# Nanobody replacements against an outer membrane beta-barrel protein

The target is an outer membrane protein beta-barrel domain-containing protein.

Target sequence: MRKLISIILAATAGIAYADDAGVYINANAGINTGSNYQFAYNANAGYMFNRYLGVEAGFTGASTSYWDAAIKGVLPIPIVDIYGRLGMSYVNNYGSTSGAVLYGVGVAFPILPYIRINIEDYAISNASTQNFLMGGLEVKF

Starting nanobody, numbered sequentially along the chain: QVQLQESGGGLVQPGGSLRLSCAASGSDISYYNMGWYRQPPGKQREWVATIYVDGGTLYADSVKGRFAISRDNAKNTVYLQMNDLKPEDTAVYYCNAFRGYSTSWGQGTQVTVSS

The predicted pose of the binder on its target:
């Protein structure tokens, strides 16, 4: 028990000392692949606790508008980061609001310090599923 | 994360050459994109050159044809060869390593070009 608590505390201290932590914003554009390839856009603001884990809130706009919240998990490899998002979206269909599950996977390519290009395929799913293929730019502060 | 230490700066006459070195520790730079930046006196830090993990290079217009960035992954070191130096190249030169959300900077080495 004490050794497990020490490992958890050490991991927390590592998060506190990681120079990867910080705020990021991104903007993305693409298509709704499940709906006549209609234009869609997405913007997020988030916080990486370390190089592996973060949280974000954002907006997806297409024929329907979504307010998004998600956790973001990152697998950093030498050329590209592979990442996943899992969370919730709230859709506001004129006078009606419903919740949906958001999940996606993507890749990010660091082109300059603090700047990445990303490509993501994500879904927002409730009674039906809307699928988005997006590309964009991310800045971390 | 990776720790970076620049060396090789100094005083040089216009038209001269210097080679800057950036020794890395704490991580293998073969997994990092590497770069050089400079901060002229009284000015903001500006980008000079980048060498990516795959070996691709990019240069600022002000240094193209005069500067060459290279990496020696076996020595865990990145170089900046500076030729045909001009007084406007006077600056503190900083080494940089970046990968994903990780970014590291060296402490800098002074380069002064003066007659």
């Amino acid at each position: 028990m004490r050794k497990l608590i020490s490992i958890i505390l050490a991991a927390t201290a590592g998060i506190a000392y990681a120079d990867d932590a910080g705020v990021y914003i991104n903007a993305n554009a693409g298509i709704n692949t499940g709906s006549n390839y209609q234009f869609a856009y997405n913007a997020n603001a988030g916080y990486m606790f370390n190089r592996y884990l973060g949280v974000e809130a954002g907006f997806t706009g297409a024929s329907t508008s979504y307010w998004d919240a998600a956790i973001k998990g990152v697998l950093p490899i030498p050329i590209v980061d592979i990442y996943g998002r899992l969370g919730m979206s709230y859709v506001n269909n004129y006078g009606s609001t419903s919740g949906a599950v958001l999940y996606g996977v993507g890749v990010a390519f660091p082109i300059l310090p603090y700047i990445r290009i990303n490509i993501e395929d994500y879904a927002i799913s409730n009674a039906s599923t809307q699928n988005f293929l997006m590309g964009g730019l991310e800045v971390k502060f | 994360q990776v720790q970076l230490q620049e060396s090789g700066g100094g005083l040089v006459q216009p038209g001269g050459s210097l080679r800057l070195s950036c020794a890395a520790s704490g991580s293998d730079i073969s997994y990092y994109n590497m770069g050089w930046y400079r901060q002229p006196p009284g000015k903001q830090r500006e980008w000079v050159a980048t060498i990516y993990v795959d070996g691709g290079t990019l240069y600022a217009d002000s240094v193209k044809g005069r500067f060459a960035i290279s990496r020696d992954n076996a020595k865990n070191t990145v170089y900046l060869q500076m030729n045909d130096l001009k007084p406007e190249d006077t600056a503190v030169y900083y080494c940089n390593a970046f990968r994903g959300y990780s970014t590291s900077w060296g402490q800098g080495t002074q380069v002064t070009v003066s007659s």

Every structure and effect reported here is computed rather than measured.

## Round 1

The binder receives V53G in CDR2 and T103V in CDR3. The starting design cannot be placed reliably, so neither original residue has assignable contacts. Predicted affinity is essentially unaltered, and the starting design remains the baseline. V103 rests against target P113 and Y114, while G53 finds no consistent partner.

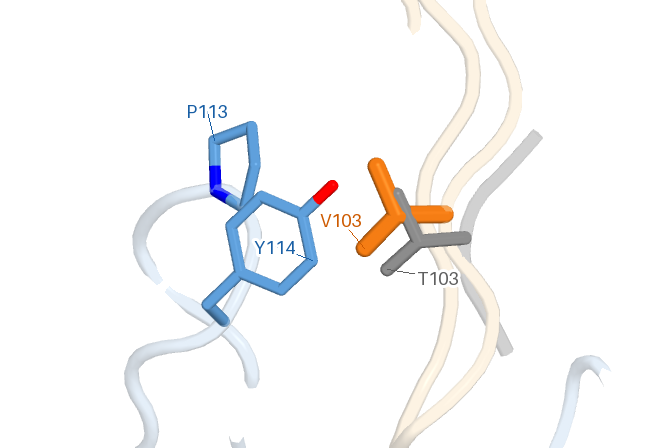
T103V is shown with the old side chain gray, the new one orange, and target P113 and Y114 blue. The close-ups each come from a single predicted structure, whose polar contacts are dashed; the text goes by what most predictions agree on, which may be fewer bonds.

## Round 2

Y101W accompanies T103V in CDR3, again with no defined contacts for the old residues. Owing to this pair, the modelled complex strengthens greatly, and both replacements enter the baseline.

W101 lies against target D20, Y114, R116, E138, V139 and K140, with a backbone hydrogen bond to K140. V103 again meets target P113 and Y114. The broad indole ring plausibly anchors CDR3 across the target's strands, although Y101W is not tested alone.

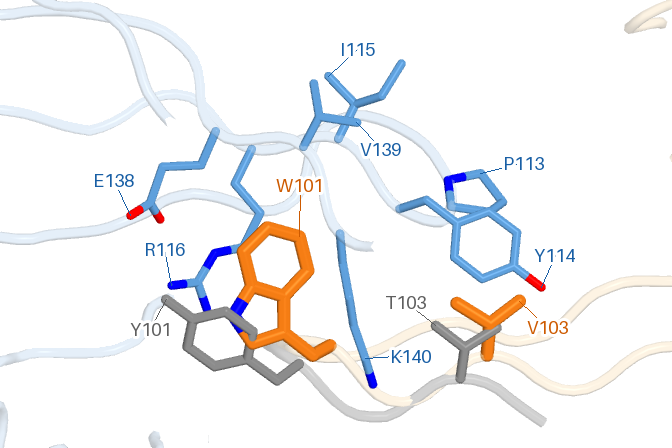
Y101W and T103V are shown with target P113 to R116 and E138 to K140.

## Round 3

Y31W replaces a CDR1 residue touching target P78. Y52N replaces a CDR2 residue that lies against target I111 and hydrogen-bonds to its backbone. Predicted binding suffers severely, and the baseline stands. The variant has no dependable placement, possibly because asparagine is too short to reproduce the contacts of Y52.

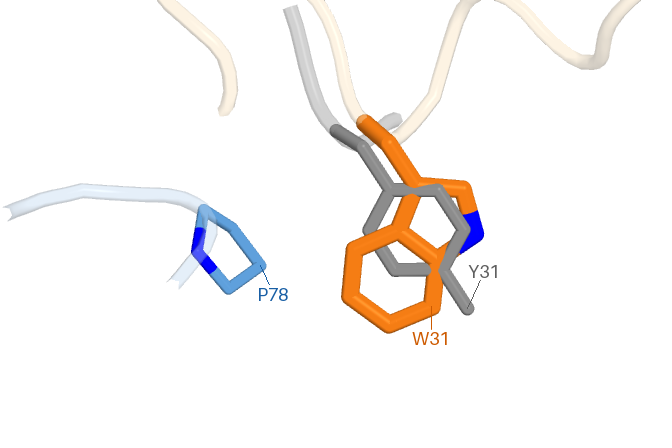
Y31W is shown with target P78.

## Round 4

Y52W enlarges the ring beside target I111, and V103A trims the side chain on target P113 and Y114. Here the pair lowers predicted binding and is not retained. W52 preserves both the I111 contact and the hydrogen bond, whereas A103 reaches only Y114. Lost coverage of P113 is a likely cost, though the bulkier ring may also contribute.

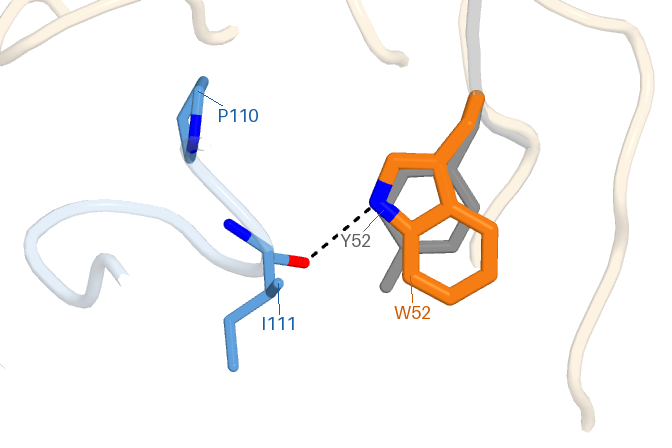
Y52W is shown with target P110 and I111, the old binder superposed on the new pose.

## Round 5

Y31Q removes the ring on target P78, and F98L removes a CDR3 ring spanning target P110, I111, L112 and P113. What the pair produces is far weaker predicted binding, leaving the baseline unchanged. No trustworthy arrangement emerges. Aromatic faces fit well against proline rings, so either loss could be responsible.

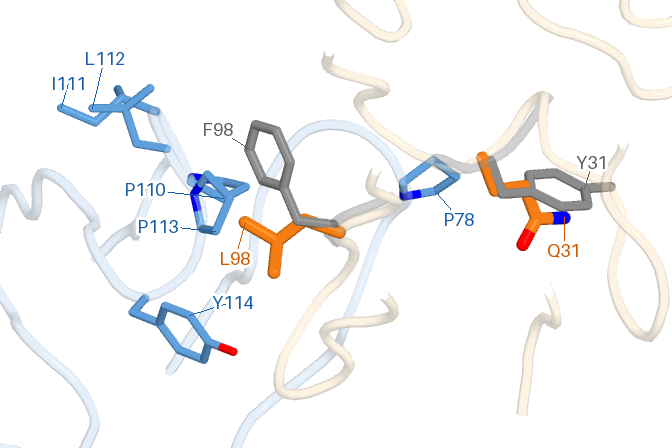
F98L and Y31Q are superposed on the earlier pose, with target P78 and P110 to Y114.

## Round 6

V53I extends a side chain touching target I79, while S102E replaces a CDR3 residue with a backbone hydrogen bond to target D20. With these replacements, the modelled complex seems more tightly bound, and both are carried forward.

I53 reaches target P78 as well as I79. E102 loses the hydrogen bond and brings a negative charge near the acidic D20. The added nonpolar contact may outweigh that apparent penalty.

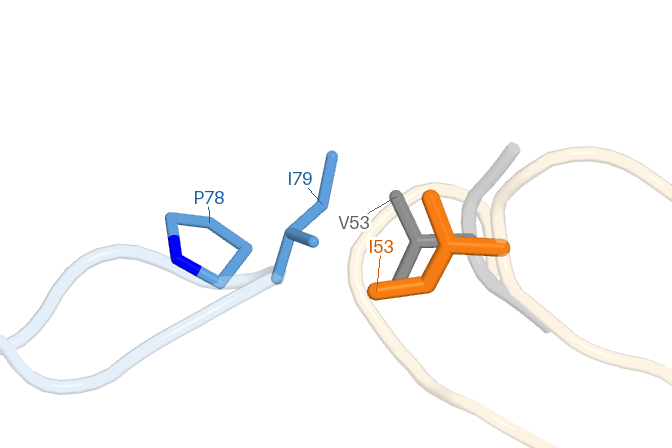
V53I is shown with target P78 and I79.

## Round 7

N33K in CDR1 and N96G in CDR3 replace residues that only graze target P110 and P113, respectively. Predicted affinity is severely compromised, and neither is kept. The variant's position is uncertain, and such slight earlier contacts do not explain the loss. Lysine may crowd the interface, or glycine may loosen the base of CDR3.

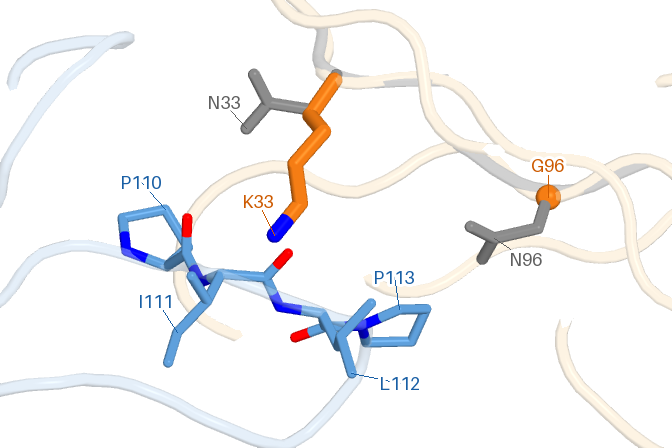
N33K and N96G are superposed on the earlier pose, with target P110 to P113.

## Round 8

G100S adds a side chain where CDR3 brushes target D81, P110 and R116, and V103L lengthens the residue on target P113 and Y114. Owing to these replacements, the modelled complex weakens sharply, so the baseline holds. New contacts cannot be assigned. The loop may depend on the backbone freedom of glycine, or leucine may fit poorly in the space valine occupies.

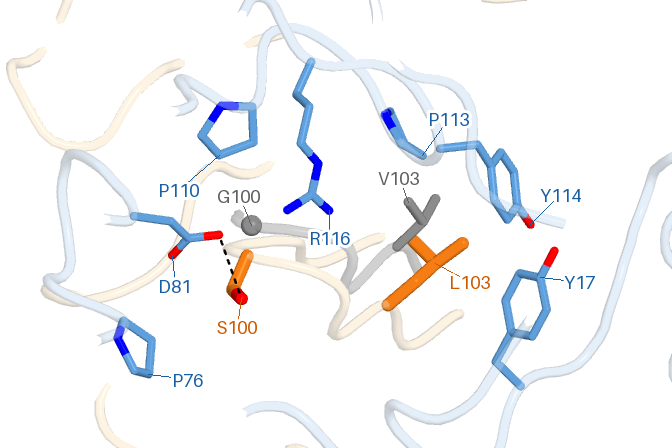
V103L and G100S are shown with target residues including D81, P110, P113, Y114 and R116.

## Round 9

I53M changes the residue against target P78 and I79, and N96M changes the one skimming target P113. On this pairing, predicted binding suffers greatly, and both are discarded. The binder settles into no reliable orientation. Methionine is nonpolar, but its length and flexibility may be unsuitable at either site.

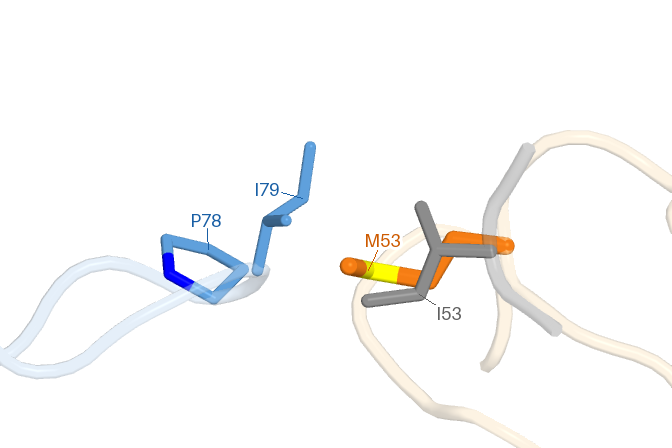
I53M is superposed on the earlier pose, with target P78 and I79.

## Round 10

I53L replaces the partner of target P78 and I79, and V103L that of target P113 and Y114. Here the two leucines lower predicted binding steeply, and the baseline persists. The complex is too uncertain to reveal contacts. Both replacements move the side-chain branch away from the backbone, suggesting that shape matters beyond hydrophobicity. V103L also features in the loss in round 8, but neither round isolates it.

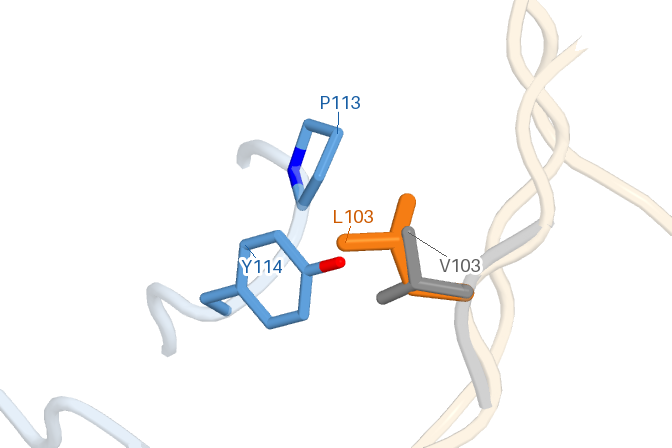
V103L is superposed on the earlier pose, with target P113 and Y114.

## Round 11

G100N replaces the glycine lightly touching target D81, P110 and R116, and V103P replaces the valine on target P113 and Y114. What they produce is much weaker computed binding, and neither is adopted.

N100 hydrogen-bonds to target D20 and meets R51, while P103 keeps both partners of the valine. Elsewhere, binder I53 loses target P78, and binder W105 loses its hydrogen bond to target Y114. A reshaped CDR3 may gain local contacts at the expense of the wider fit.

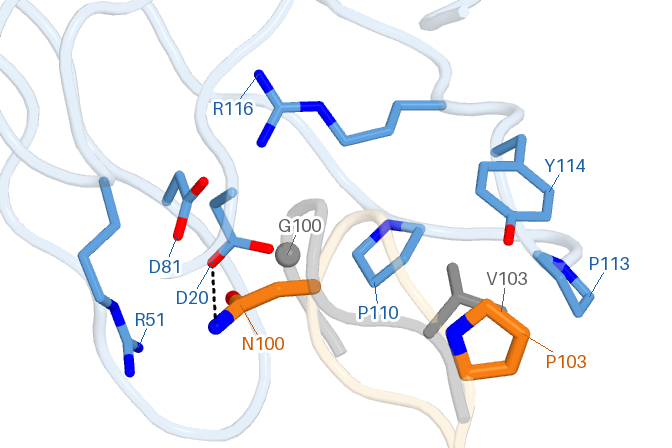
G100N and V103P are shown with target residues including D20, R51, P113 and Y114.

## Round 12

Y52D replaces the tyrosine hydrogen-bonded to target I111, and F98M replaces the ring along target P110 to P113. With this pair, the modelled complex seems far more loosely bound, and the baseline stays. No credible binding mode remains. As in round 5, two aromatic rings disappear together, probably leaving this nonpolar stretch poorly covered.

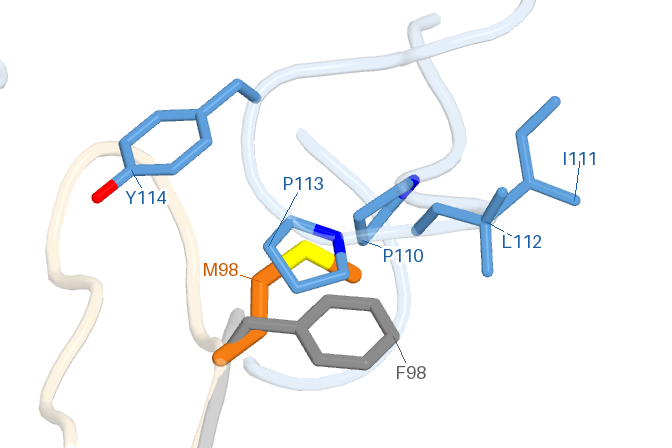
F98M is superposed on the earlier pose, with target P110 to Y114.

## Round 13

D54L replaces a CDR2 residue with no persistent target contact, and N96D replaces one in marginal contact with target P113. Predicted affinity is improved, and both join the baseline.

L54 meets target I79, and D96 sits more fully against P113. Leucine plausibly extends the nonpolar patch beside binder I53. Aspartate, unlike glycine or methionine, preserves the size and shape of N96, though the contacts reveal no role for its charge. The two contributions cannot be separated.

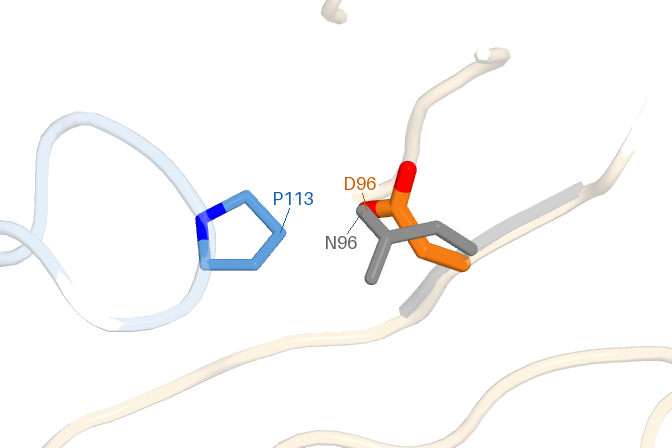
N96D is shown with target P113.

## Round 14

Y52S shortens the residue against target I111, and V103T restores the original threonine beside target P113 and Y114. Owing to the pair, the predicted complex weakens greatly, and the baseline is retained. S52 has no lasting target contact, whereas T103 keeps both partners. Loss of the tyrosine's ring and hydrogen bond is the likelier cause, although added polarity at 103 may matter.

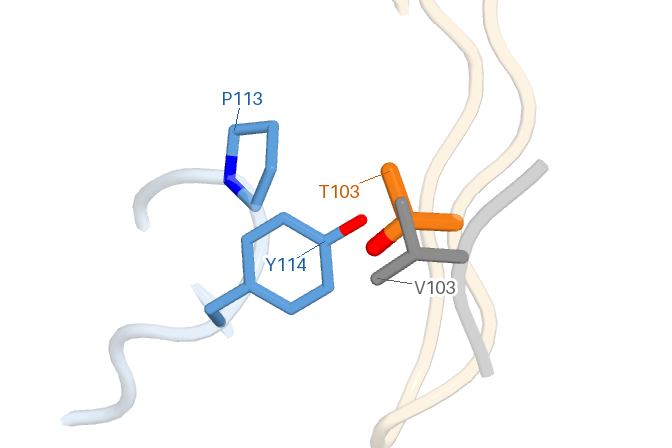
V103T is shown with target P113 and Y114.

## Round 15

L54A trims the side chain on target I79, and F98W enlarges the ring over target P110 to P113. On this combination, expected binding suffers heavily, and neither is kept.

A54 no longer holds I79. W98 keeps the partners of phenylalanine, but binder W47 loses target L112, and binder D96 and W105 lose target P113. The larger ring may push its neighbours off the target, compounding the loss at 54.

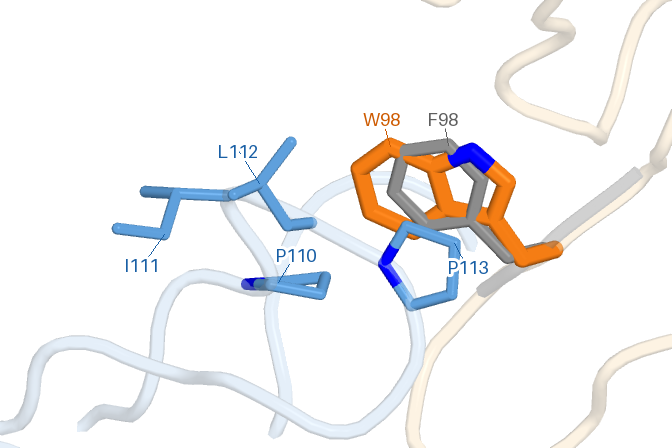
F98W is shown with target P110 to P113, the old binder superposed on the new pose.

## Final design and target preferences

The best design comes from round 13 and carries V53I, D54L, N96D, Y101W, S102E and T103V. Its interface is modelled with confidence, and its predicted binding is far better than that of the starting nanobody.

Final sequence: QVQLQESGGGLVQPGGSLRLSCAASGSDISYYNMGWYRQPPGKQREWVATIYILGGTLYADSVKGRFAISRDNAKNTVYLQMNDLKPEDTAVYYCDAFRGWEVSWGQGTQVTVSS

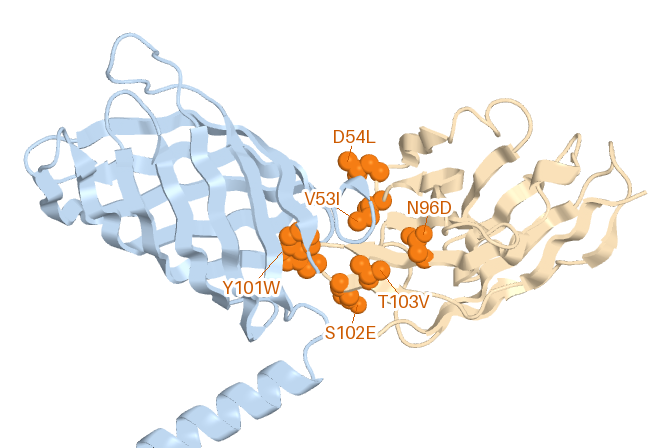
The final complex is shown with the target pale blue, the binder pale orange, and side chains differing from the start as orange spheres.

The predictions favor a largely aromatic, nonpolar surface fitted around target P110 to Y114. Binder F98 runs along this stretch, Y52 hydrogen-bonds to the I111 backbone, and the compact D96 and V103 meet P113. Framework residues Y37, W47 and W105 complete the cover. Beyond it, the favored design has tryptophan at 101 against target R116 and E138 to K140, while binder Y31, I53 and L54 cover the loop at target P78 and I79.

Because replacements come in pairs, preferences at single positions remain inferences. The predictions favor keeping glycine at 100, beta-branched nonpolar residues at 53 and 103, and an asparagine-sized residue at 96. They disfavor small polar residues at 52, either removing or enlarging the ring at 98, and new local contacts that come at the cost of those around them.